A phenylalanine in a loop of marA, the bacterial multiple antibiotic resistance protein, sat in the middle of this binding site, offering both its ring and its backbone to a 75-residue minibinder. All the structures and outcomes here were computed rather than measured.

Target sequence: MEQQKEIVGKVLNYIEDNIEKEINVDKIAKNVGYSRFYLNRIFSECTGITIYKYLQSRRLTMAAEKLILSNEPITKIAYEAGYDSQQAFTLAFKQLYLYPPKIYRSMGVFVPKQNRISLCGNFNNTRYNLFISMFKEMAA

Starting binder: MKALIEWDEDNIIKIKYGDKEEIYKVNSLEEAAEVILESSKRGGFLPYFPKGRFPLTHEELDEFLKLYLEALKKQ

Structure prediction before any mutation:
């Protein structure tokens, strides 16, 4: 139980340190030294979502931030989010934000859909995650 | 310029940009979308919900975005 939380913490840290690089579940598994099936199981048990879903949602949230705060072409934002085509990116972005990237950009408001997860808190992970996010944003 | 939108559980919205602070008490997601949009237009900022504290569920956030887009189209 405590060892599982430590391993999941290493997975989360590796994801966040490498979020803008080419990573996938296999690379994460190699880095932390466990099978991807074991990692997916304990990650889901600790966080409520799969490693893939967390990675996808985090990248799409970062893409949403870029859509609002920059003028980068949507094709470039799609590539930075790890998609091979703008079409694939558009479909995934709509599933999370309900609008195509072009439409979302026109709204001019940033809302986060997946914050960074931290396991260093009590059962109220939402409050702790909010606190840690605020602290890191203030430090930056 | 972006502006932090602080939205508490009592539905008090604080919008801070430059040296200014605007405070609104809202009674609906529609009212929230309208006051944030109007403030954004007056202040020339992009509303930025912080990656931290956030009273809305995912479903309420989806509804907020829908209402925000509707408010934009009315202009």
């Amino acid at each position: 139980m405590e060892q599982q939380k430590e391993i999941v913490g290493k997975v989360l840290n590796y994801i966040e340190d490498n979020i803008e690089k080419e990573i996938n579940v296999d690379k994460i598994a190699k880095n932390v030294g466990y099978s991807r099936f074991y990692l997916n199981r304990i990650f889901s048990e600790c966080t409520g979502i799969t490693i893939y879903k967390y990675l996808q949602s985090r990248r799409l949230t970062m893409a949403a931030e870029k859509l609002i705060l920059s003028n980068e072409p949507i094709t470039k934002i799609a590539y930075e989010a790890g998609y091979d085509s703008q079409q694939a990116f558009t479909l995934a972005f709509k599933q999370l934000y309900l609008y195509p990237p072009k439409i979302y950009r026109s709204m001019g408001v940033f809302v986060p859909k997946q914050n960074r997860i931290s396991l260093c808190g009590n059962f109220n992970n939402t409050r702790y995650n909010l606190f840690i996010s605020m602290f890191k944003e203030m430090a930056a | 310029m972006k502006a932090l939108i602080e939205w508490d559980e009592d539905n008090i919205i604080k919008i801070k940009y430059g040296d200014k602070e605007e405070i609104y008490k809202v009674n609906s997601l529609e009212e929230a979308a309208e006051v944030i949009l109007e403030s954004s237009k007056r202040g020339g900022f992009l509303p930025y919900f912080p990656k931290g504290r956030f009273p809305l569920t995912h479903e309420e956030l989806d509804e907020f975005l829908k209402l925000y887009l509707e408010a934009l189209k009315k202009q």

That residue was the target's Phe110. At the start, binder Pro47 and Phe49 formed backbone hydrogen bonds with it, while the binder's second helix lay against target residues including Tyr104, Met107 and Val111. Each trial mutated the best binder so far, which I'll call the template.

## Trial 1: K51R and L65F

The K51R/L65F variant was predicted to perform far worse than the template. Binder Lys51, in a loop, had only grazed target Pro112 and Asn115, whereas Leu65 in the second helix had nestled against target Tyr104, Met107 and Val111. The variant could not be placed reliably. A rigid ring at position 65 may have crowded that patch, though neither mutation was tested alone.

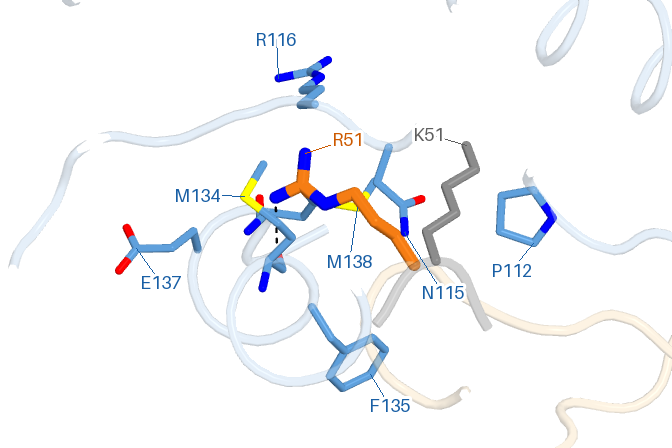
K51R, with the old side chain in gray, the new one in orange and target residues, including Pro112, Asn115 and Arg116, in blue. Here and below, any dashes link polar atoms that lie close in one sampled model; some don't hold up in repeat predictions, and the text doesn't count them.

## Trial 2: L4H and L65A

Incorporating L4H and L65A was predicted to reduce affinity sharply, and no dependable binding mode emerged. Binder Leu4, in the first strand, had made no consistent target contact. Alanine at 65 was probably too short to reach the target's hydrophobic patch, although histidine at 4 could also have disturbed the fold.

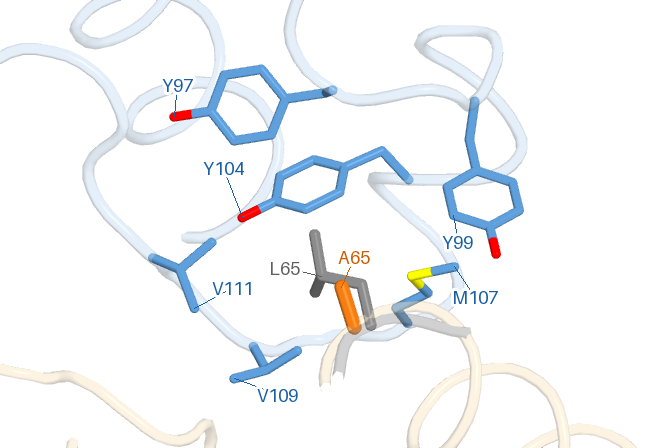
L65A, overlaid on the template's pose, near target Tyr104, Met107 and Val111.

## Trial 3: P47Y and L72F

P47Y with L72F was expected to weaken binding greatly compared with the template. Binder Pro47, in the fifth strand, had rested on target Val109 and hydrogen-bonded to Phe110, while the binder's helical Leu72 had touched target Met107. The variant had no trustworthy pose, so crowding by either new ring remained a guess.

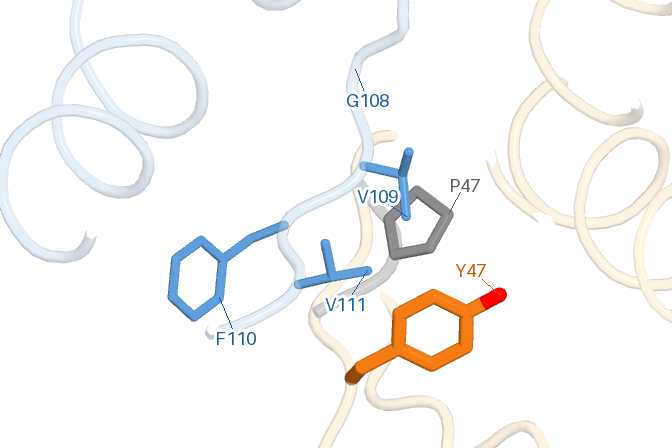
P47Y, overlaid on the template's pose, near target Val109 and Phe110.

## Trial 4: L46K

The L46K variant performed better than the template in the predictions. Binder Leu46, in the fifth strand, had leaned on target Ile68 and Gly108. In a shifted pose, lysine lost the Gly108 contact but still packed against Ile68 and hydrogen-bonded to its backbone. Lysine plausibly suited this spot because it combines a greasy stem with a hydrogen-bond donor. This variant became the template.

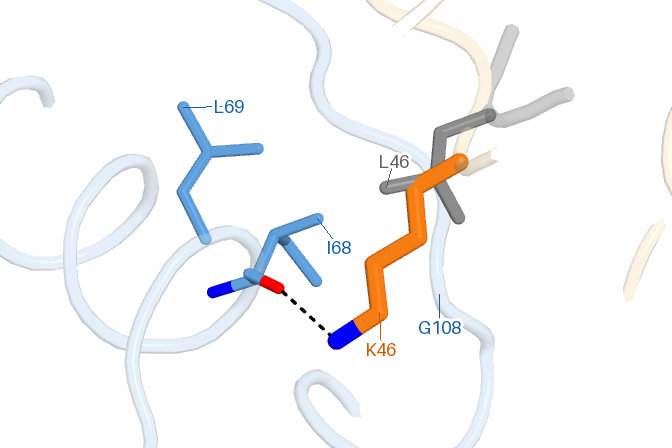
L46K beside target Ile68, Leu69 and Gly108.

## Trial 5: F49W

The F49W variant was modelled as binding far worse than the template. Binder Phe49, in the loop after the fifth strand, had covered target Val109 and Val111. Tryptophan kept the backbone bond to target Phe110 and the Val111 contact, but traded Val109 for Pro112 as the binder moved. The larger ring may not have fitted the original seat.

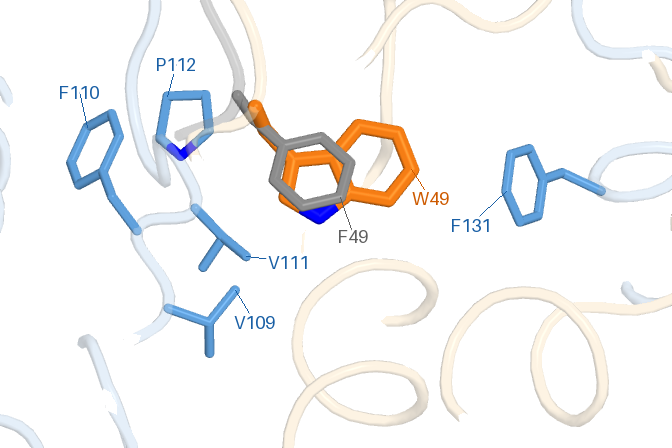
F49W near target Val109, Phe110, Val111 and Pro112, with the old binder overlaid on the new pose.

## Trial 6: F54S

Incorporating F54S left predicted affinity about the same. Neither side chain at this binder loop position held a consistent target contact, which probably explained the tolerance. Binder His58 lost its packing against target Lys113 at no evident cost. The template kept Phe54.

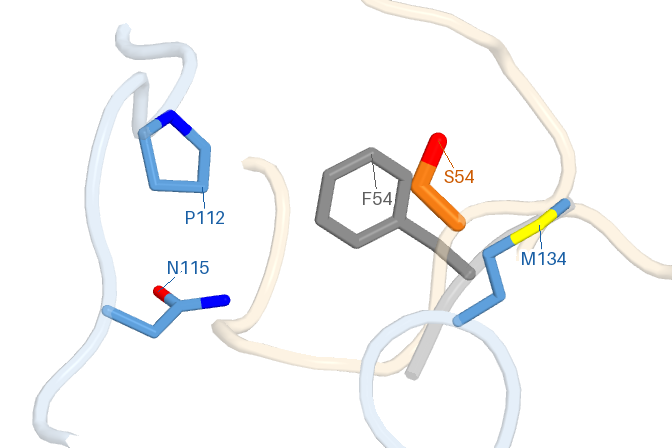
F54S near target Pro112, Asn115 and Met134.

## Trial 7: L65M and L69F

L65M with L69F was predicted to preserve affinity. As the pose shifted, binder Met65 retained target Val111 and exchanged Tyr104 for Tyr97. Binder Phe69, a helical turn away, kept leucine's contacts with target Tyr99 and Met107 and added Ile103. The patch apparently accepted this other hydrophobic pairing, but it was not carried forward.

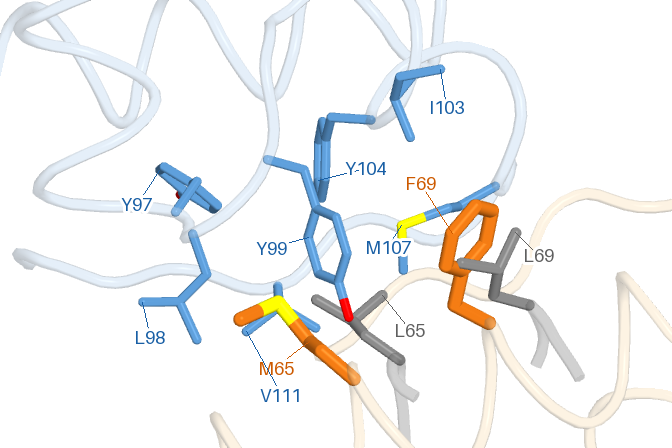
L65M and L69F among target Tyr97, Tyr99, Ile103, Tyr104, Met107 and Val111.

## Trial 8: K51E and F54Y

The K51E/F54Y variant outperformed the template in the calculations. Where binder Lys51 had merely brushed target Asn115, glutamate packed against Asn115 and Arg116, forming a salt bridge with the arginine and a hydrogen bond to its backbone. An acid would be a more natural neighbour for that positive charge.

Binder Tyr54 lay against target Pro112 and hydrogen-bonded to its backbone, where phenylalanine had made no lasting contact. Elsewhere, binder Lys46 gained target Gly108, and binder His58 left target Lys113. This trial alone could not divide the credit, and both mutations joined L46K in the template.

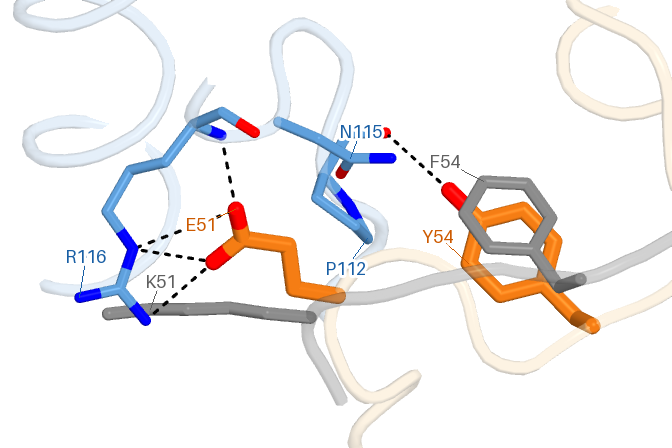
K51E and F54Y beside target Pro112, Asn115 and Arg116.

## Trial 9: K2L and Y68M

The K2L/Y68M variant was predicted to fare far worse than the template. Binder position 2, in the first strand, still touched target Leu69, and position 68, in the second helix, still touched target Val109. The binder moved, however, losing contacts with target Gly108 and Tyr104 while gaining others with Lys113 and Ile103. Those exchanges did not clearly explain so large a drop.

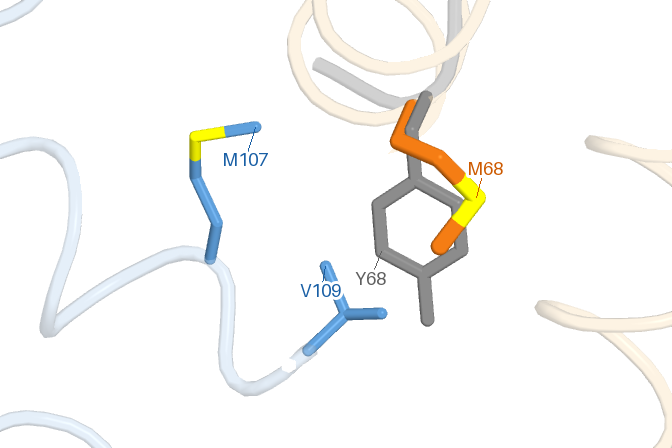
Y68M near target Met107 and Val109, with the old binder overlaid on the new pose.

## Trial 10: Y54F

Incorporating Y54F was not expected to alter affinity appreciably. In a shifted pose, the binder's ring stayed against target Pro112, but the hydrogen bond disappeared with the hydroxyl. Since this undid half of trial 8 without evident cost, K51E probably supplied most of that gain. The template retained Tyr54.

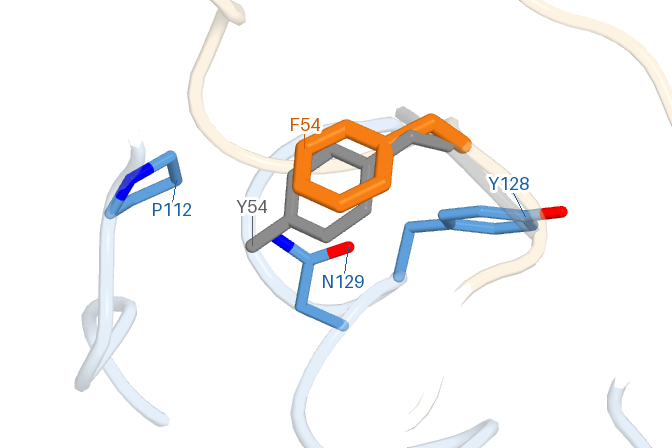
Y54F near target Pro112, with the old binder overlaid on the new pose.

## Trial 11: Y48A and E51K

Y48A with E51K was predicted to reduce affinity relative to the template. Binder Tyr48, in the fifth strand, had hydrogen-bonded to target Glu65 and packed against Glu65, Leu69 and Phe110, of which alanine reached only Phe110. Binder Lys51 abandoned target Asn115 and Arg116 for Phe110 and a salt bridge with Glu65 as the pose changed. The new pairing apparently could not repay the losses.

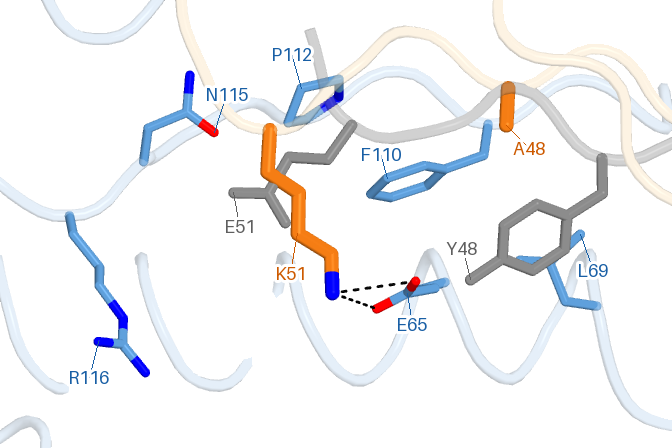
Y48A and E51K among target Glu65, Leu69, Phe110 and Arg116.

## Trial 12: F49Y

The F49Y variant performed worse than the template in the modelling. Tyrosine preserved the packing on target Val109 and Val111 and the backbone bond to Phe110, but no longer packed against Phe110. Binder Tyr54 also lost its hydrogen bond to target Pro112. Despite new contacts from binder His58 and Phe64, a hydroxyl seemed unwelcome in this nonpolar spot.

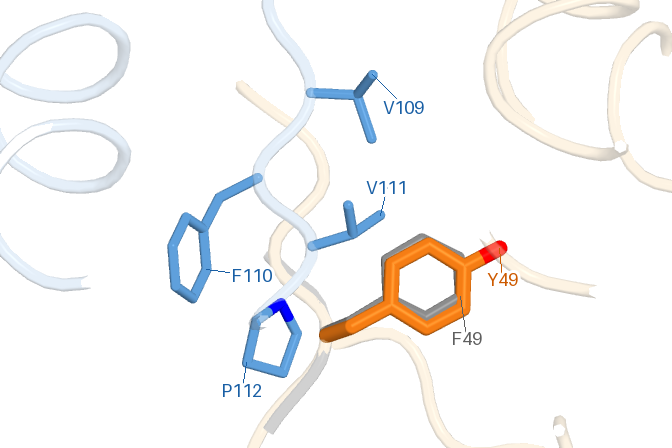
F49Y near target Val109, Phe110 and Val111, with the old binder overlaid on the new pose.

## Trial 13: Y48K and F64M

The Y48K/F64M variant was computed to bind far worse than the template, with no convincing placement. Binder Phe64, in the second helix, had only skimmed target Val109. Losing the binder's Tyr48 ring from target Glu65, Leu69 and Phe110 was the more obvious suspect, but Phe64 might have supported the fold.

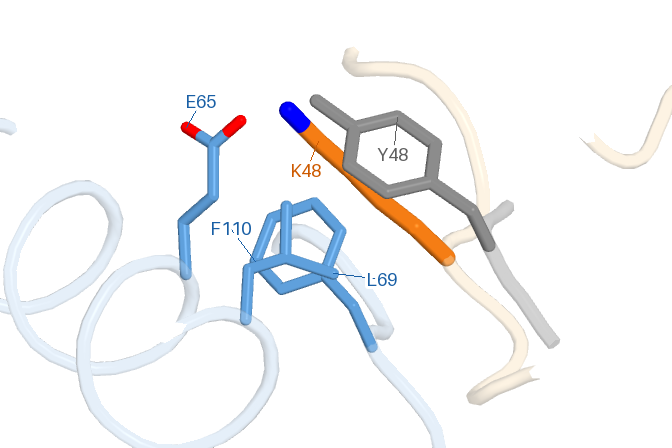
Y48K, overlaid on the template's pose, near target Glu65, Leu69 and Phe110.

## Trial 14: D62N and Y68M

Incorporating D62N and Y68M cut predicted affinity steeply. In the binder's second helix, Asn62 still touched target Leu98, but aspartate's salt bridge to target Lys113 became a hydrogen bond. Binder Met68 stayed on target Val109. The pose shifted, costing the contact with target Tyr104 and the bond to the Arg116 backbone. The lost charge may have mattered, though Y68M had also featured in trial 9's large drop.

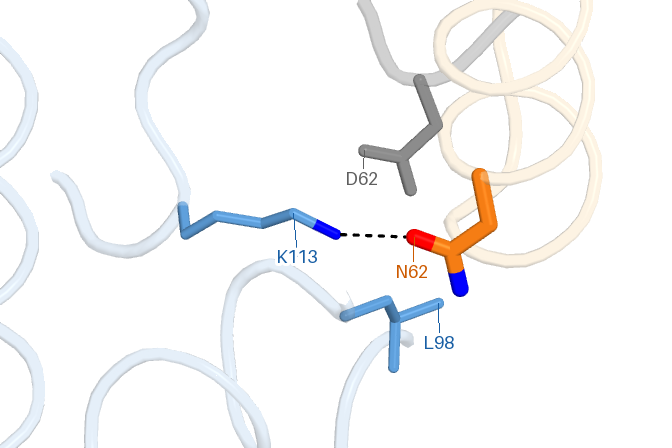
D62N beside target Leu98 and Lys113.

## Trial 15: Y48L and F64A

Y48L with F64A was predicted to lower affinity drastically, and the binding geometry was uncertain. Leucine could not reproduce binder Tyr48's hydrogen bond to target Glu65, while alanine removed a binder ring that had scarcely met target Val109. As in trial 13, the two effects could not be separated.

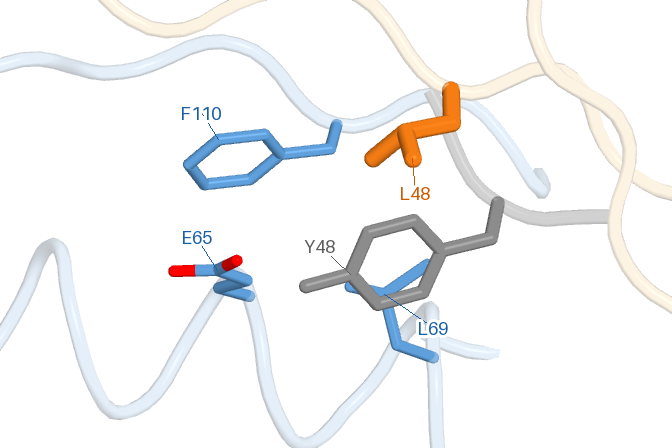
Y48L near target Glu65, Leu69 and Phe110.

## Trial 16: F49L

The F49L variant came out worse than the template in the predictions. Leucine held the backbone bond to target Phe110 but packed only against Val111, giving up Val109 and Phe110. The binder moved, its Lys2 leaving target Leu69 and its Glu51 losing some contact with target Arg116. Leucine was probably too small to span the ring's footprint.

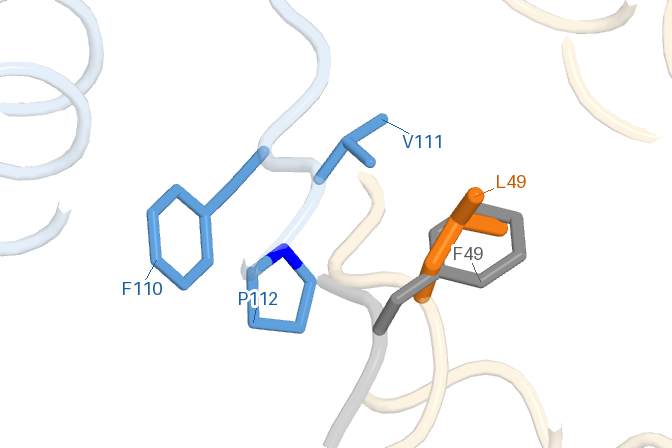
F49L near target Phe110, Val111 and Pro112, with the old binder overlaid on the new pose.

## Trial 17: K46S and L61G

The K46S/L61G variant was expected to bind less well than the template. Binder Ser46 lost lysine's hydrogen bond to target Ile68 and hardly reached the surface. Gly61, in the binder's second helix, gave up leucine's contact with target Val111, which binder Tyr54 and Phe64 now touched. Either truncation could have contributed, and glycine also tends to destabilize helices.

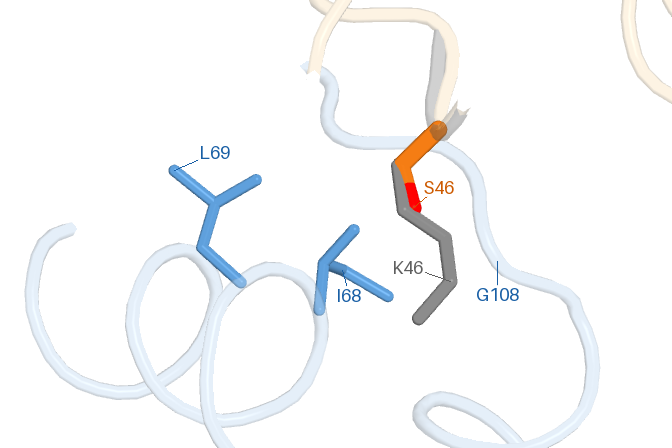
K46S near target Ile68, Leu69 and Gly108, with the old binder overlaid on the new pose.

## Trial 18: K46R and D62I

Incorporating K46R and D62I was predicted to reduce affinity severely. In a shifted pose, binder Arg46 kept the packing and hydrogen bond with target Ile68 but lost Gly108. Binder Ile62 lay against target Tyr97 and Leu98, with no salt bridge to Lys113. As in trial 14, the missing acid was a plausible cause, though it was not isolated.

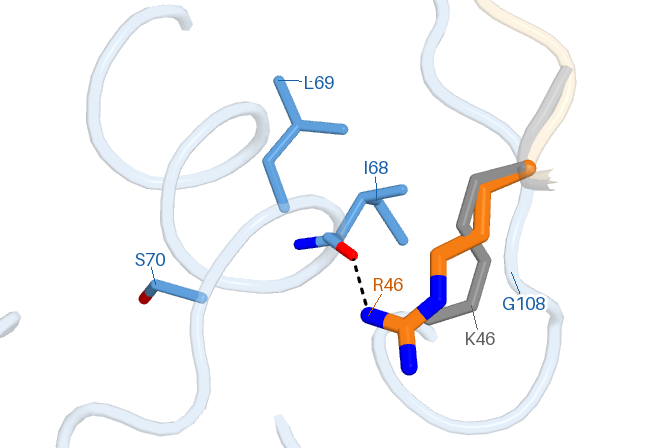
K46R near target Ile68, Leu69 and Gly108, with the old binder overlaid on the new pose.

## Trial 19: F49W

F49W, now on the template carrying Glu51 and Tyr54, was predicted to reduce affinity. Tryptophan kept the backbone bond to target Phe110 and the Val111 contact, but lost packing against Val109 and Phe110 as the binder moved. New contacts from binder Tyr54, His58 and Phe64 may have softened the penalty relative to trial 5.

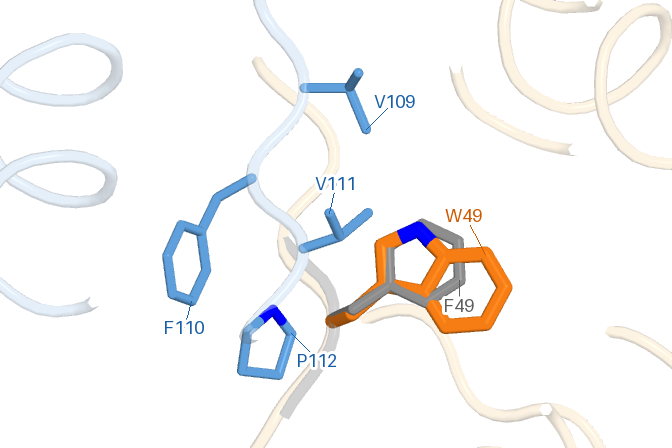
F49W near target Val109, Phe110 and Val111, with the old binder overlaid on the new pose.

## The resulting design

The overall best was the trial 8 design, carrying L46K, K51E and F54Y. It was predicted to bind far better than the start, with a confidently modelled interface.

Final binder: MKALIEWDEDNIIKIKYGDKEEIYKVNSLEEAAEVILESSKRGGFKPYFPEGRYPLTHEELDEFLKLYLEALKKQ

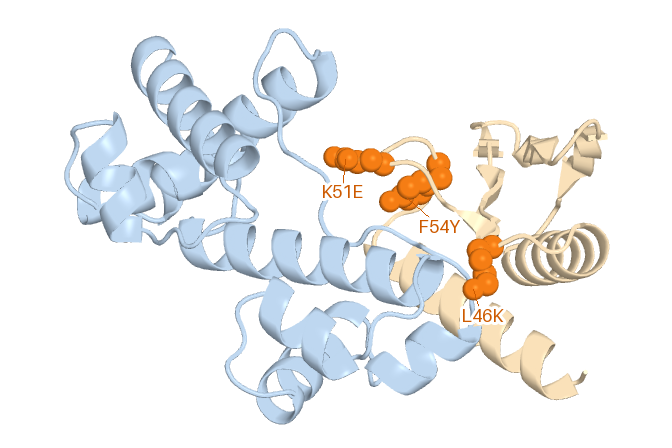
The whole final complex, with the target in pale blue, the binder in pale orange and the side chains that differ from the start as orange spheres.

The predictions favored a binder whose Pro47 and Phe49 paired with the backbone of target Phe110. Phenylalanine at 49 was the clearest preference, beating leucine, tyrosine and tryptophan in single mutations. On either side, they favored a lysine at binder position 46 reaching the backbone of target Ile68, and a glutamate at 51 facing target Arg116.

Paired mutations gave less certain support for binder Tyr48 against target Glu65, Asp62 opposite target Lys113, and Tyr68 on target Val109. Along the second helix, the favored designs presented hydrophobic side chains at 61, 65, 69 and 72 to the patch formed by target Tyr99, Tyr104, Met107 and Val111. Methionine at 65 together with phenylalanine at 69 was tolerated, and binder position 54 was forgiving.

The changes to avoid, by these predictions, were replacing the binder's Phe49 and, more tentatively, removing its rings at 48, 64 or 68, dropping its acids at 51 or 62, truncating 46, 61 or 65, or putting aromatic bulk at 47, 65 or 72.